Tuning a minibinder against a Pseudomonas DUF1090 protein

A lone methionine stood out among the glutamates, aspartates, lysines and arginines of a largely helical binding site. It belonged to our target, a DUF1090 domain-containing protein from Pseudomonas.

Target sequence: MHKPLLVSALLLTSALAYAAGSATQPLSGCAGKRHAISEQLEIAKSYGNSNQQAGLEKELKAVEEHCNDADLRAEREAKVVKAVEEVDEREMDLREALAEGNQNDISKRQHKLQESRTELQRARDELGQ

The starting minibinder had 63 residues, with an arginine-rich first helix, a short loop and an acidic second helix.

Starting sequence: SVRLRRRLRRAGRRIRRRLPNLVAALRALMRGDLAEAASILNQMAQDDADDAADELEDEEEDA

Folding the sequences together gives this model.
Amino acid sequence: MHKPLLVSALLLTSALAYAAGSATQPLSGCAGKRHAISEQLEIAKSYGNSNQQAGLEKELKAVEEHCNDADLRAEREAKVVKAVEEVDEREMDLREALAEGNQNDISKRQHKLQESRTELQRARDELGQ
Amino acid sequence: SVRLRRRLRRAGRRIRRRLPNLVAALRALMRGDLAEAASILNQMAQDDADDAADELEDEEEDA
Repeated sequence: MHKPLLVSALLLTSALAYAAGSATQPLSGCAGKRHAISEQLEIAKSYGNSNQQAGLEKELKAVEEHCNDADLRAEREAKVVKAVEEVDEREMDLREALAEGNQNDISKRQHKLQESRTELQRARDELGQ
Repeated sequence: SVRLRRRLRRAGRRIRRRLPNLVAALRALMRGDLAEAASILNQMAQDDADDAADELEDEEEDA
């Protein structure tokens, strides 16, 4: 629910998207990618970076021509399934470490399990529940 | 042996996951989704590094 923690999945400075992002939930899929690229393109235009602008225009065109929502949704659904399987495997690893009683291994498996649960949540968020 | 079974299970997971992830990364590239393709490849590399570290620790504990 926190307004400031949206959606800058891209590596560029997202301060403008961050400020604007409190008004909308990020779109997922191809529409979300087009919107994010368009926002970055406007930023590149505003400070006159013609090389970045050209790269973003090419990326936007590729997404418009090749991105398919059904395929992307299927890939995101598969990503959730994979993340669930990873959590299950990390739980089994922890159970085995507990049976052995090796405290360093137990601590490591607890950490890895928490990381996989976080990734599962990210995958679910990306799919749009 | 518990450790051998664990090593075989982890090796099987690693092999089973590799091809689908590569296919997914290729599909992302074909639709122009460079950010998603990079994300998939980075995750595979991180998973491989984590698995390699686990295998090394298991070898040390077995010795």

Every structure and binding effect described here was predicted by computation, and none was measured. Each design was made by substitution in the best binder so far, the working design, and compared with it.

1. The first design combined R10→V and E36→N. On the binder's first helix, R10 had formed a salt bridge with target D93 near target R109; on the second, E36 had sat near the like-charged target E126. When binding was examined, the prediction was a loss relative to the start. No reliable pose emerged, so removal of the arginine's charge was only a possible cause.

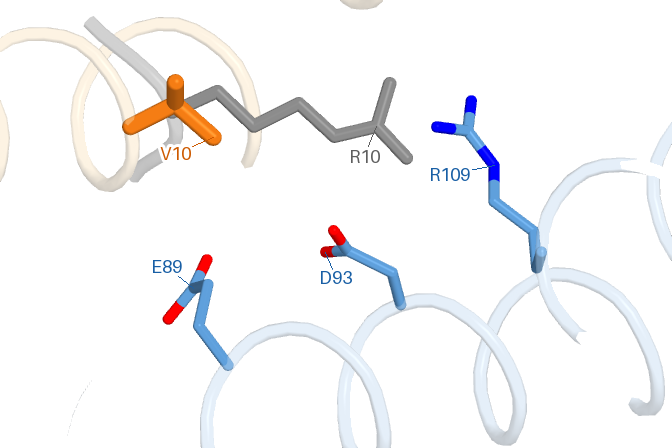
R10→V near target E89, D93 and R109, with the old side chain gray, the new one orange and target residues blue. Dashes in these pictures mark polar contacts in a single prediction; some don't hold up in repeat predictions, and the text doesn't count them.

2. Next came R10→Y, A24→G and D58→Y. R10 had paired with target D93, while A24 and D58 had only grazed target E75 and R109, respectively. These substitutions weakened predicted binding. The complex could not be placed with confidence; lost charge or a helix loosened by glycine may have contributed.

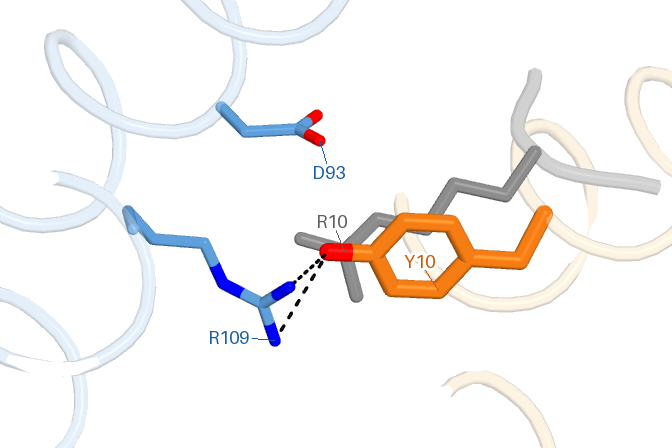
R10→Y beside target D93 and R109.

3. This design carried R3→K, L34→H and D54→Y. R3 had brushed target E100, L34 had no lasting partner, and D54, on the second helix, had bridged to target K108 and R109. Were the binder to take these on, the expected result would be essentially no change in binding. In a shifted pose, Y54 hydrogen-bonded to target R90 and lay against it and K112, perhaps offsetting the lost salt bridges. The start remained the working design.

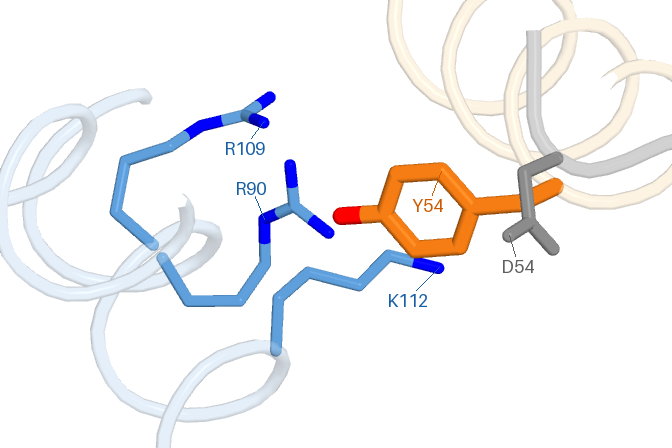
D54→Y with target R90, R109 and K112, the old binder laid onto the new pose.

4. P20→Q and A24→F changed the first helix, and D47→E the second. P20 had made no steady contact, A24 had grazed target E75, and D47 had paired with target K82. The variant's predicted affinity increased, and it became the working design. F24 lay across target E75, A78, K79 and K82, Q20 rested on that same K82, and E47 had no steady partner. The ring plausibly covered the target's alanine and the hydrocarbon stems of its charged neighbors, though removing proline may also have steadied the helix.

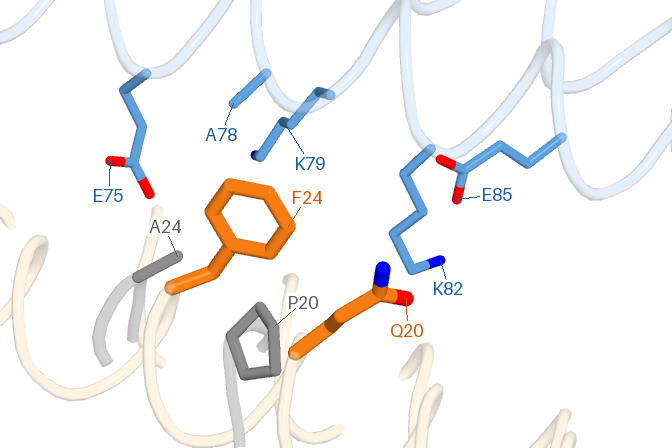
A24→F and P20→Q with target E75, A78, K79, K82 and E85.

5. R31→K was paired with D54→Y. R31, ending the first helix, had rested on target C67, and D54 had bridged to target K108, R109 and K112. This binder was expected to bind far less avidly than the working design. It had no dependable pose. Since Y54 had been tolerated in design 3, the cause could have been K31, the different background or the combination.

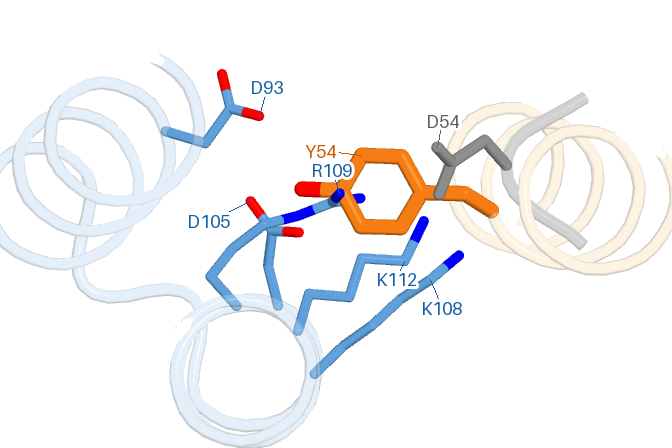
D54→Y near target K108, R109 and K112, the variant laid onto the earlier design's pose.

6. R10→P, R31→A and D33→H came together. R10 had sat near target R109, R31 had touched target C67, and the loop residue D33 had paired with target K33 near E59. The computed consequence was greatly weakened binding. No trustworthy pose was found. Proline inside a helix was a natural suspect, but so was losing the loop's salt bridge.

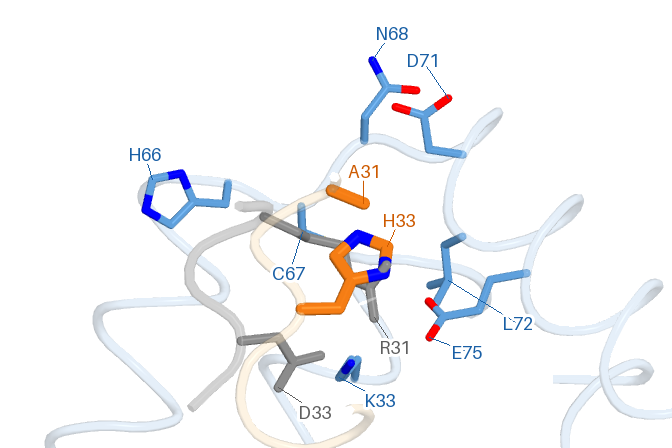
D33→H and R31→A with target residues including K33, H66, C67 and E75.

7. G32→H in the loop accompanied Q43→R in the second helix. G32 had scarcely reached target A62 and V63, and Q43 had skimmed target K82 and E119. Modelling of this variant's binding returned a gain, and both substitutions were carried forward. H32 lay against target H66 and hydrogen-bonded to it, whereas R43 merely approached the like-charged target R122. The histidine seemed the likelier contributor, though this design could not separate them.

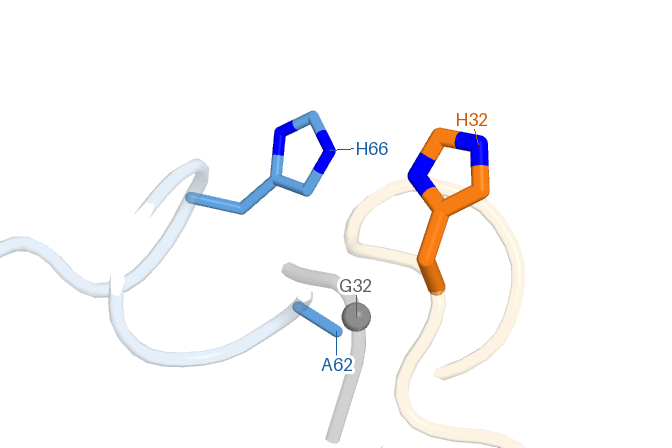
G32→H beside target A62 and H66.

8. R6→Y was tried alone, early in the first helix, where the arginine had leaned on target E96 and paired with E100. It strengthened predicted binding and joined the working design. Y6 nestled against target E96, A97 and D105, hydrogen-bonding to the last. Binder R10 traded target D93 and E96 for D105, and binder R13 reached the target's methionine, M92. Tyrosine probably suited this patch by offering both a broad ring and a hydroxyl.

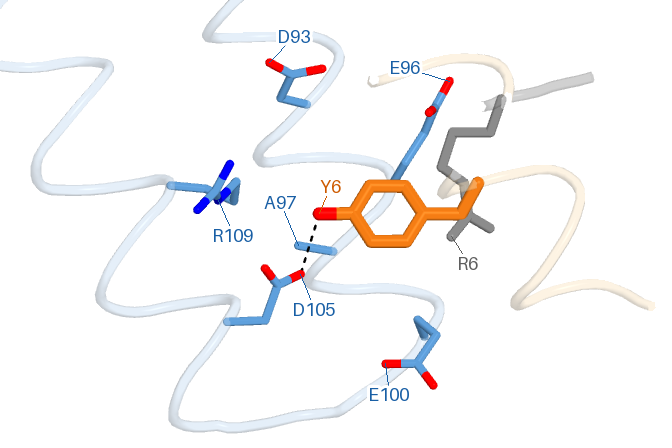
R6→Y among target residues including E96, A97, E100 and D105.

9. R17→Y replaced a mid-helix arginine that had lain against target E86 and E89, with a salt bridge to E89, close to target R90. Were the binder to adopt it, a loss of binding would be expected. Y17 still touched target E86 but offered E89 only a hydrogen bond. The pose shifted and binder Y6 lost its hydrogen bond to target D105, suggesting that arginine had helped hold the helix in register.

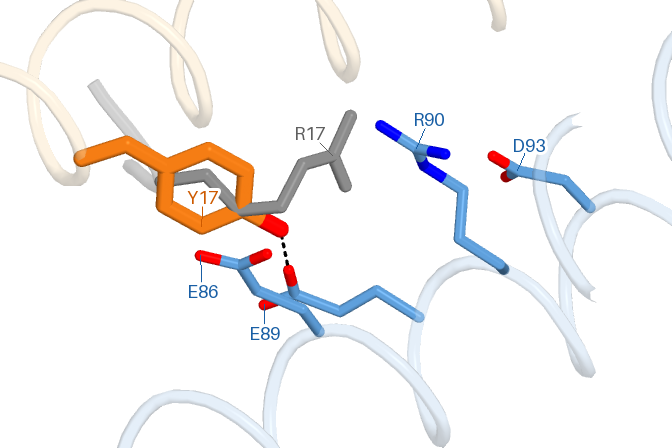
R17→Y with target E86, E89, R90 and D93.

10. R9→Y altered a first-helix arginine that had rested on target E96 and formed a salt bridge with it. Predicted affinity decreased sharply. Y9 touched target M92 instead, while binder Y6 lost its hold on target A97 and D105. A hydrophobic contact with the methionine apparently could not replace the charge pair.

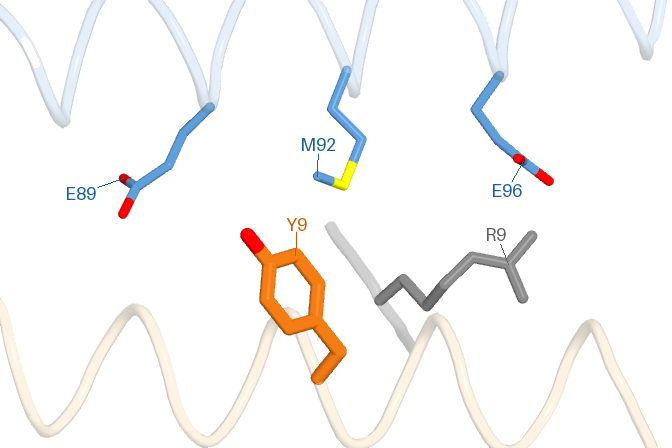
R9→Y with target E89, M92 and E96.

11. H32→G restored the loop glycine where histidine had been lying against target H66. This binder was predicted to bind less avidly than the working design. G32 only skimmed target A62. Because binder R43 stayed in place, the comparison isolated a contribution from the histidine, most likely through its contact with the target's ring.

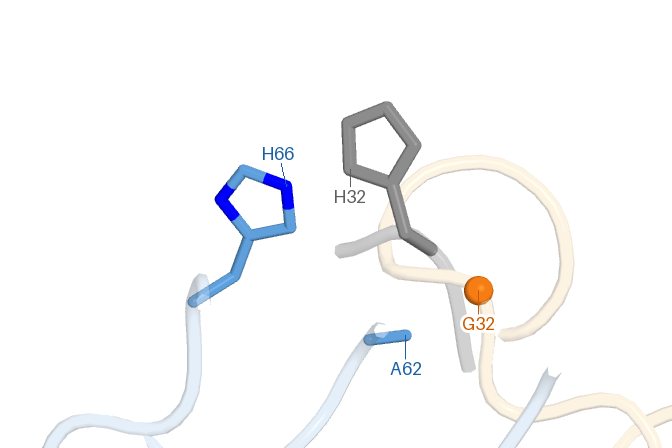
H32→G beside target A62 and H66.

12. This design combined Y6→R, R31→S and E47→D. Y6 had covered target E96, A97 and D105; by now R31 paired with target E75, and E47 with target R90 and K112. The modelled consequence was weaker binding. R6 bridged to target E100 and D105, D47 kept the glutamate's salt bridges, and S31 merely brushed target H66. Losing the tyrosine fitted the lesson of design 8, although the other substitutions could have contributed.

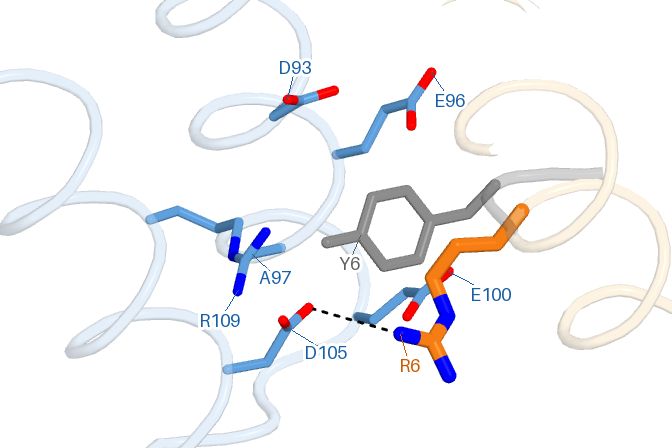
Y6→R among target residues including E96, A97, E100 and D105.

13. F24→E put an acid where the first-helix ring had spanned target E75, A78, K79 and K82. When binding was computed, the result was a large loss against the working design. E24 touched only target K82, binder Q20 left that lysine, and binder R27 lost its salt bridge to target E75. Despite its lysines, this patch seemed to prefer nonpolar bulk to an opposite charge.

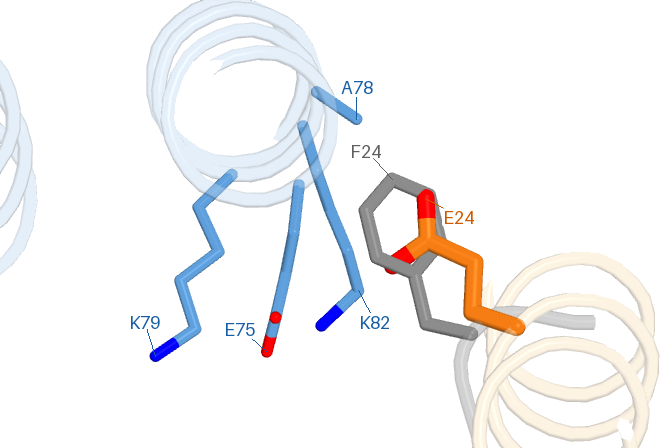
F24→E with target E75, A78, K79 and K82.

14. R3→W and R13→I both fell in the first helix. R3 had grazed target E100, while R13 had stretched over target E89 and M92 and bridged to D93 and E96. The pair greatly weakened predicted binding. W3 remained peripheral, I13 touched only target E89, and binder Y6 slipped from target A97 and D105. The contacts pointed to position 13 without isolating it.

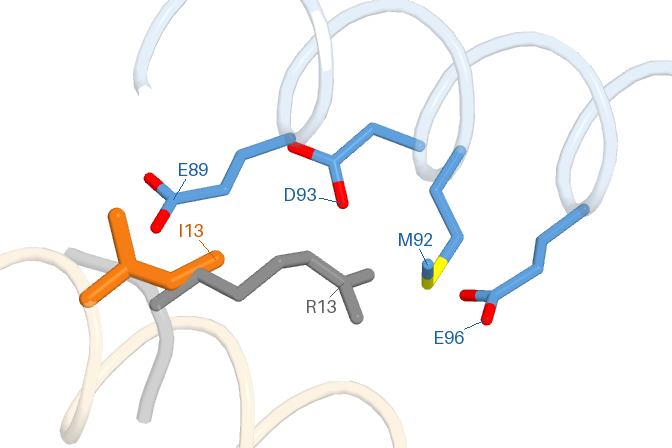
R13→I with target E89, M92, D93 and E96.

15. R17→K came with L34→P. R17 had engaged target E86 and E89, and L34, opening the second helix, had just reached target K58. Were the binder to take on both, the predicted result would be a loss of binding. K17 paired with target E86 instead of E89, P34 had no steady contact, and the pose shifted, displacing binder Y6. The resemblance to design 9 suggested a preference for arginine, though proline may also have disturbed the fold.

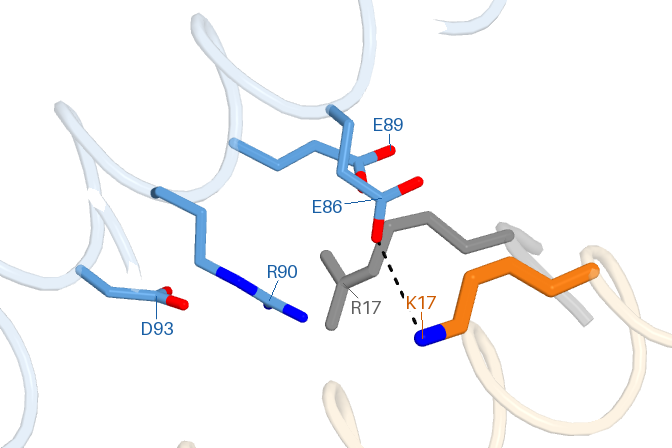
R17→K with target E86, E89, R90 and D93.

16. L4→E was combined with H32→G. L4, on the first helix, had no regular partner, and H32 had rested on target H66. The variant's computed affinity decreased. E4 found no partner either, and G32 hardly reached target A62. Given design 11, the missing histidine probably sufficed to explain the drop.

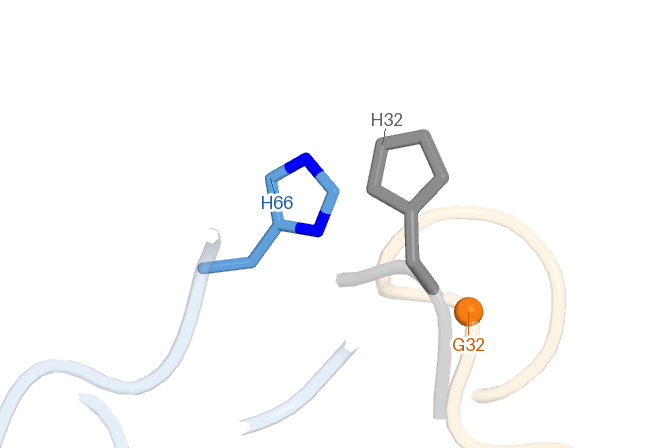
H32→G beside target H66.

17. R13→K kept the positive charge of the residue that had covered target E89 and M92 and paired with D93 and E96. This binder was expected to bind far less avidly than the working design. K13 retained target E89 and D93 but lost M92 and E96, and binder Y6 lost contacts too. Charge alone was apparently insufficient; arginine's longer reach and flat, branched tip likely mattered.

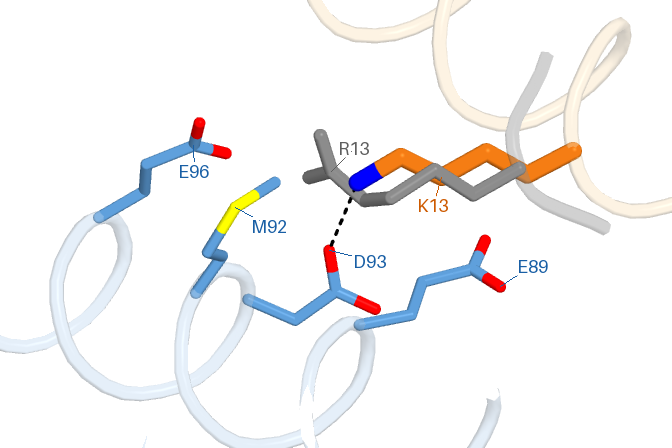
R13→K with target E89, M92, D93 and E96.

18. E36→V and D50→E altered the second helix. E36 had paired with target K79 near E75, and D50 with target K112 near E115. The predicted consequence was much weaker binding. With no credible pose, contacts could not explain the loss or assign it to either substitution.

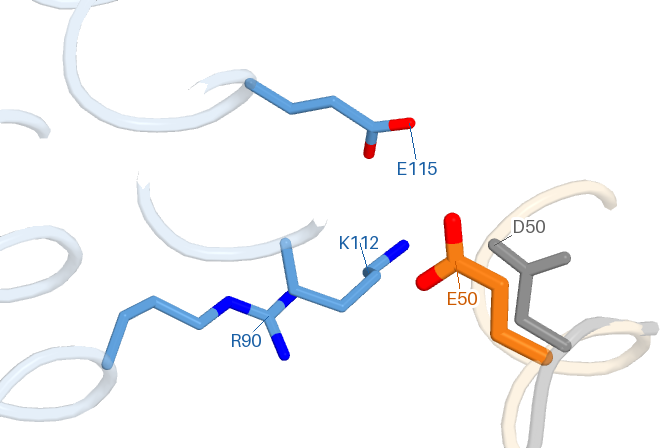
D50→E with target R90, K112 and E115, the variant laid onto the earlier design's pose.

The best overall was design 8, carrying R6→Y, P20→Q, A24→F, G32→H, Q43→R and D47→E. It was predicted to bind far better than the start, with a confidently modelled interface.

Final sequence: SVRLRYRLRRAGRRIRRRLQNLVFALRALMRHDLAEAASILNRMAQEDADDAADELEDEEEDA

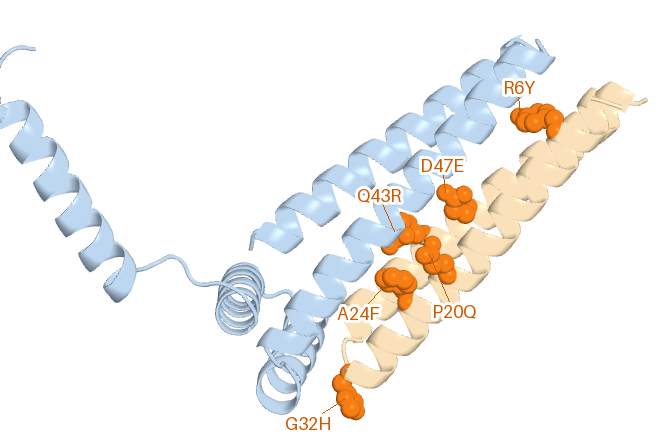
The whole final complex, with the target pale blue, the binder pale orange and side chains that differ from the start as orange spheres.

The predictions favored a binder that matched the target's charges and added rings at particular sites. On the first helix, R9, R10, R13, R16 and R17 met the target's acidic stripe from E85 to D105. Arginine outperformed the single substitutions tried at positions 9, 13 and 17, and at 13 even lysine fell far short. On the second helix, E47, D50, D54 and E57 faced target R90, K108, R109 and K112, although none of these acids was tested alone.

The favored rings were tyrosine at binder position 6, against target A97 and D105, phenylalanine at 24, over target A78 and its neighbors, and histidine at 32, against target H66. The predictions argued against trading the central arginines for rings, putting an acid at 24 or returning 32 to glycine. Designs that added helical prolines or replaced R31 also fared worse, though always alongside other substitutions.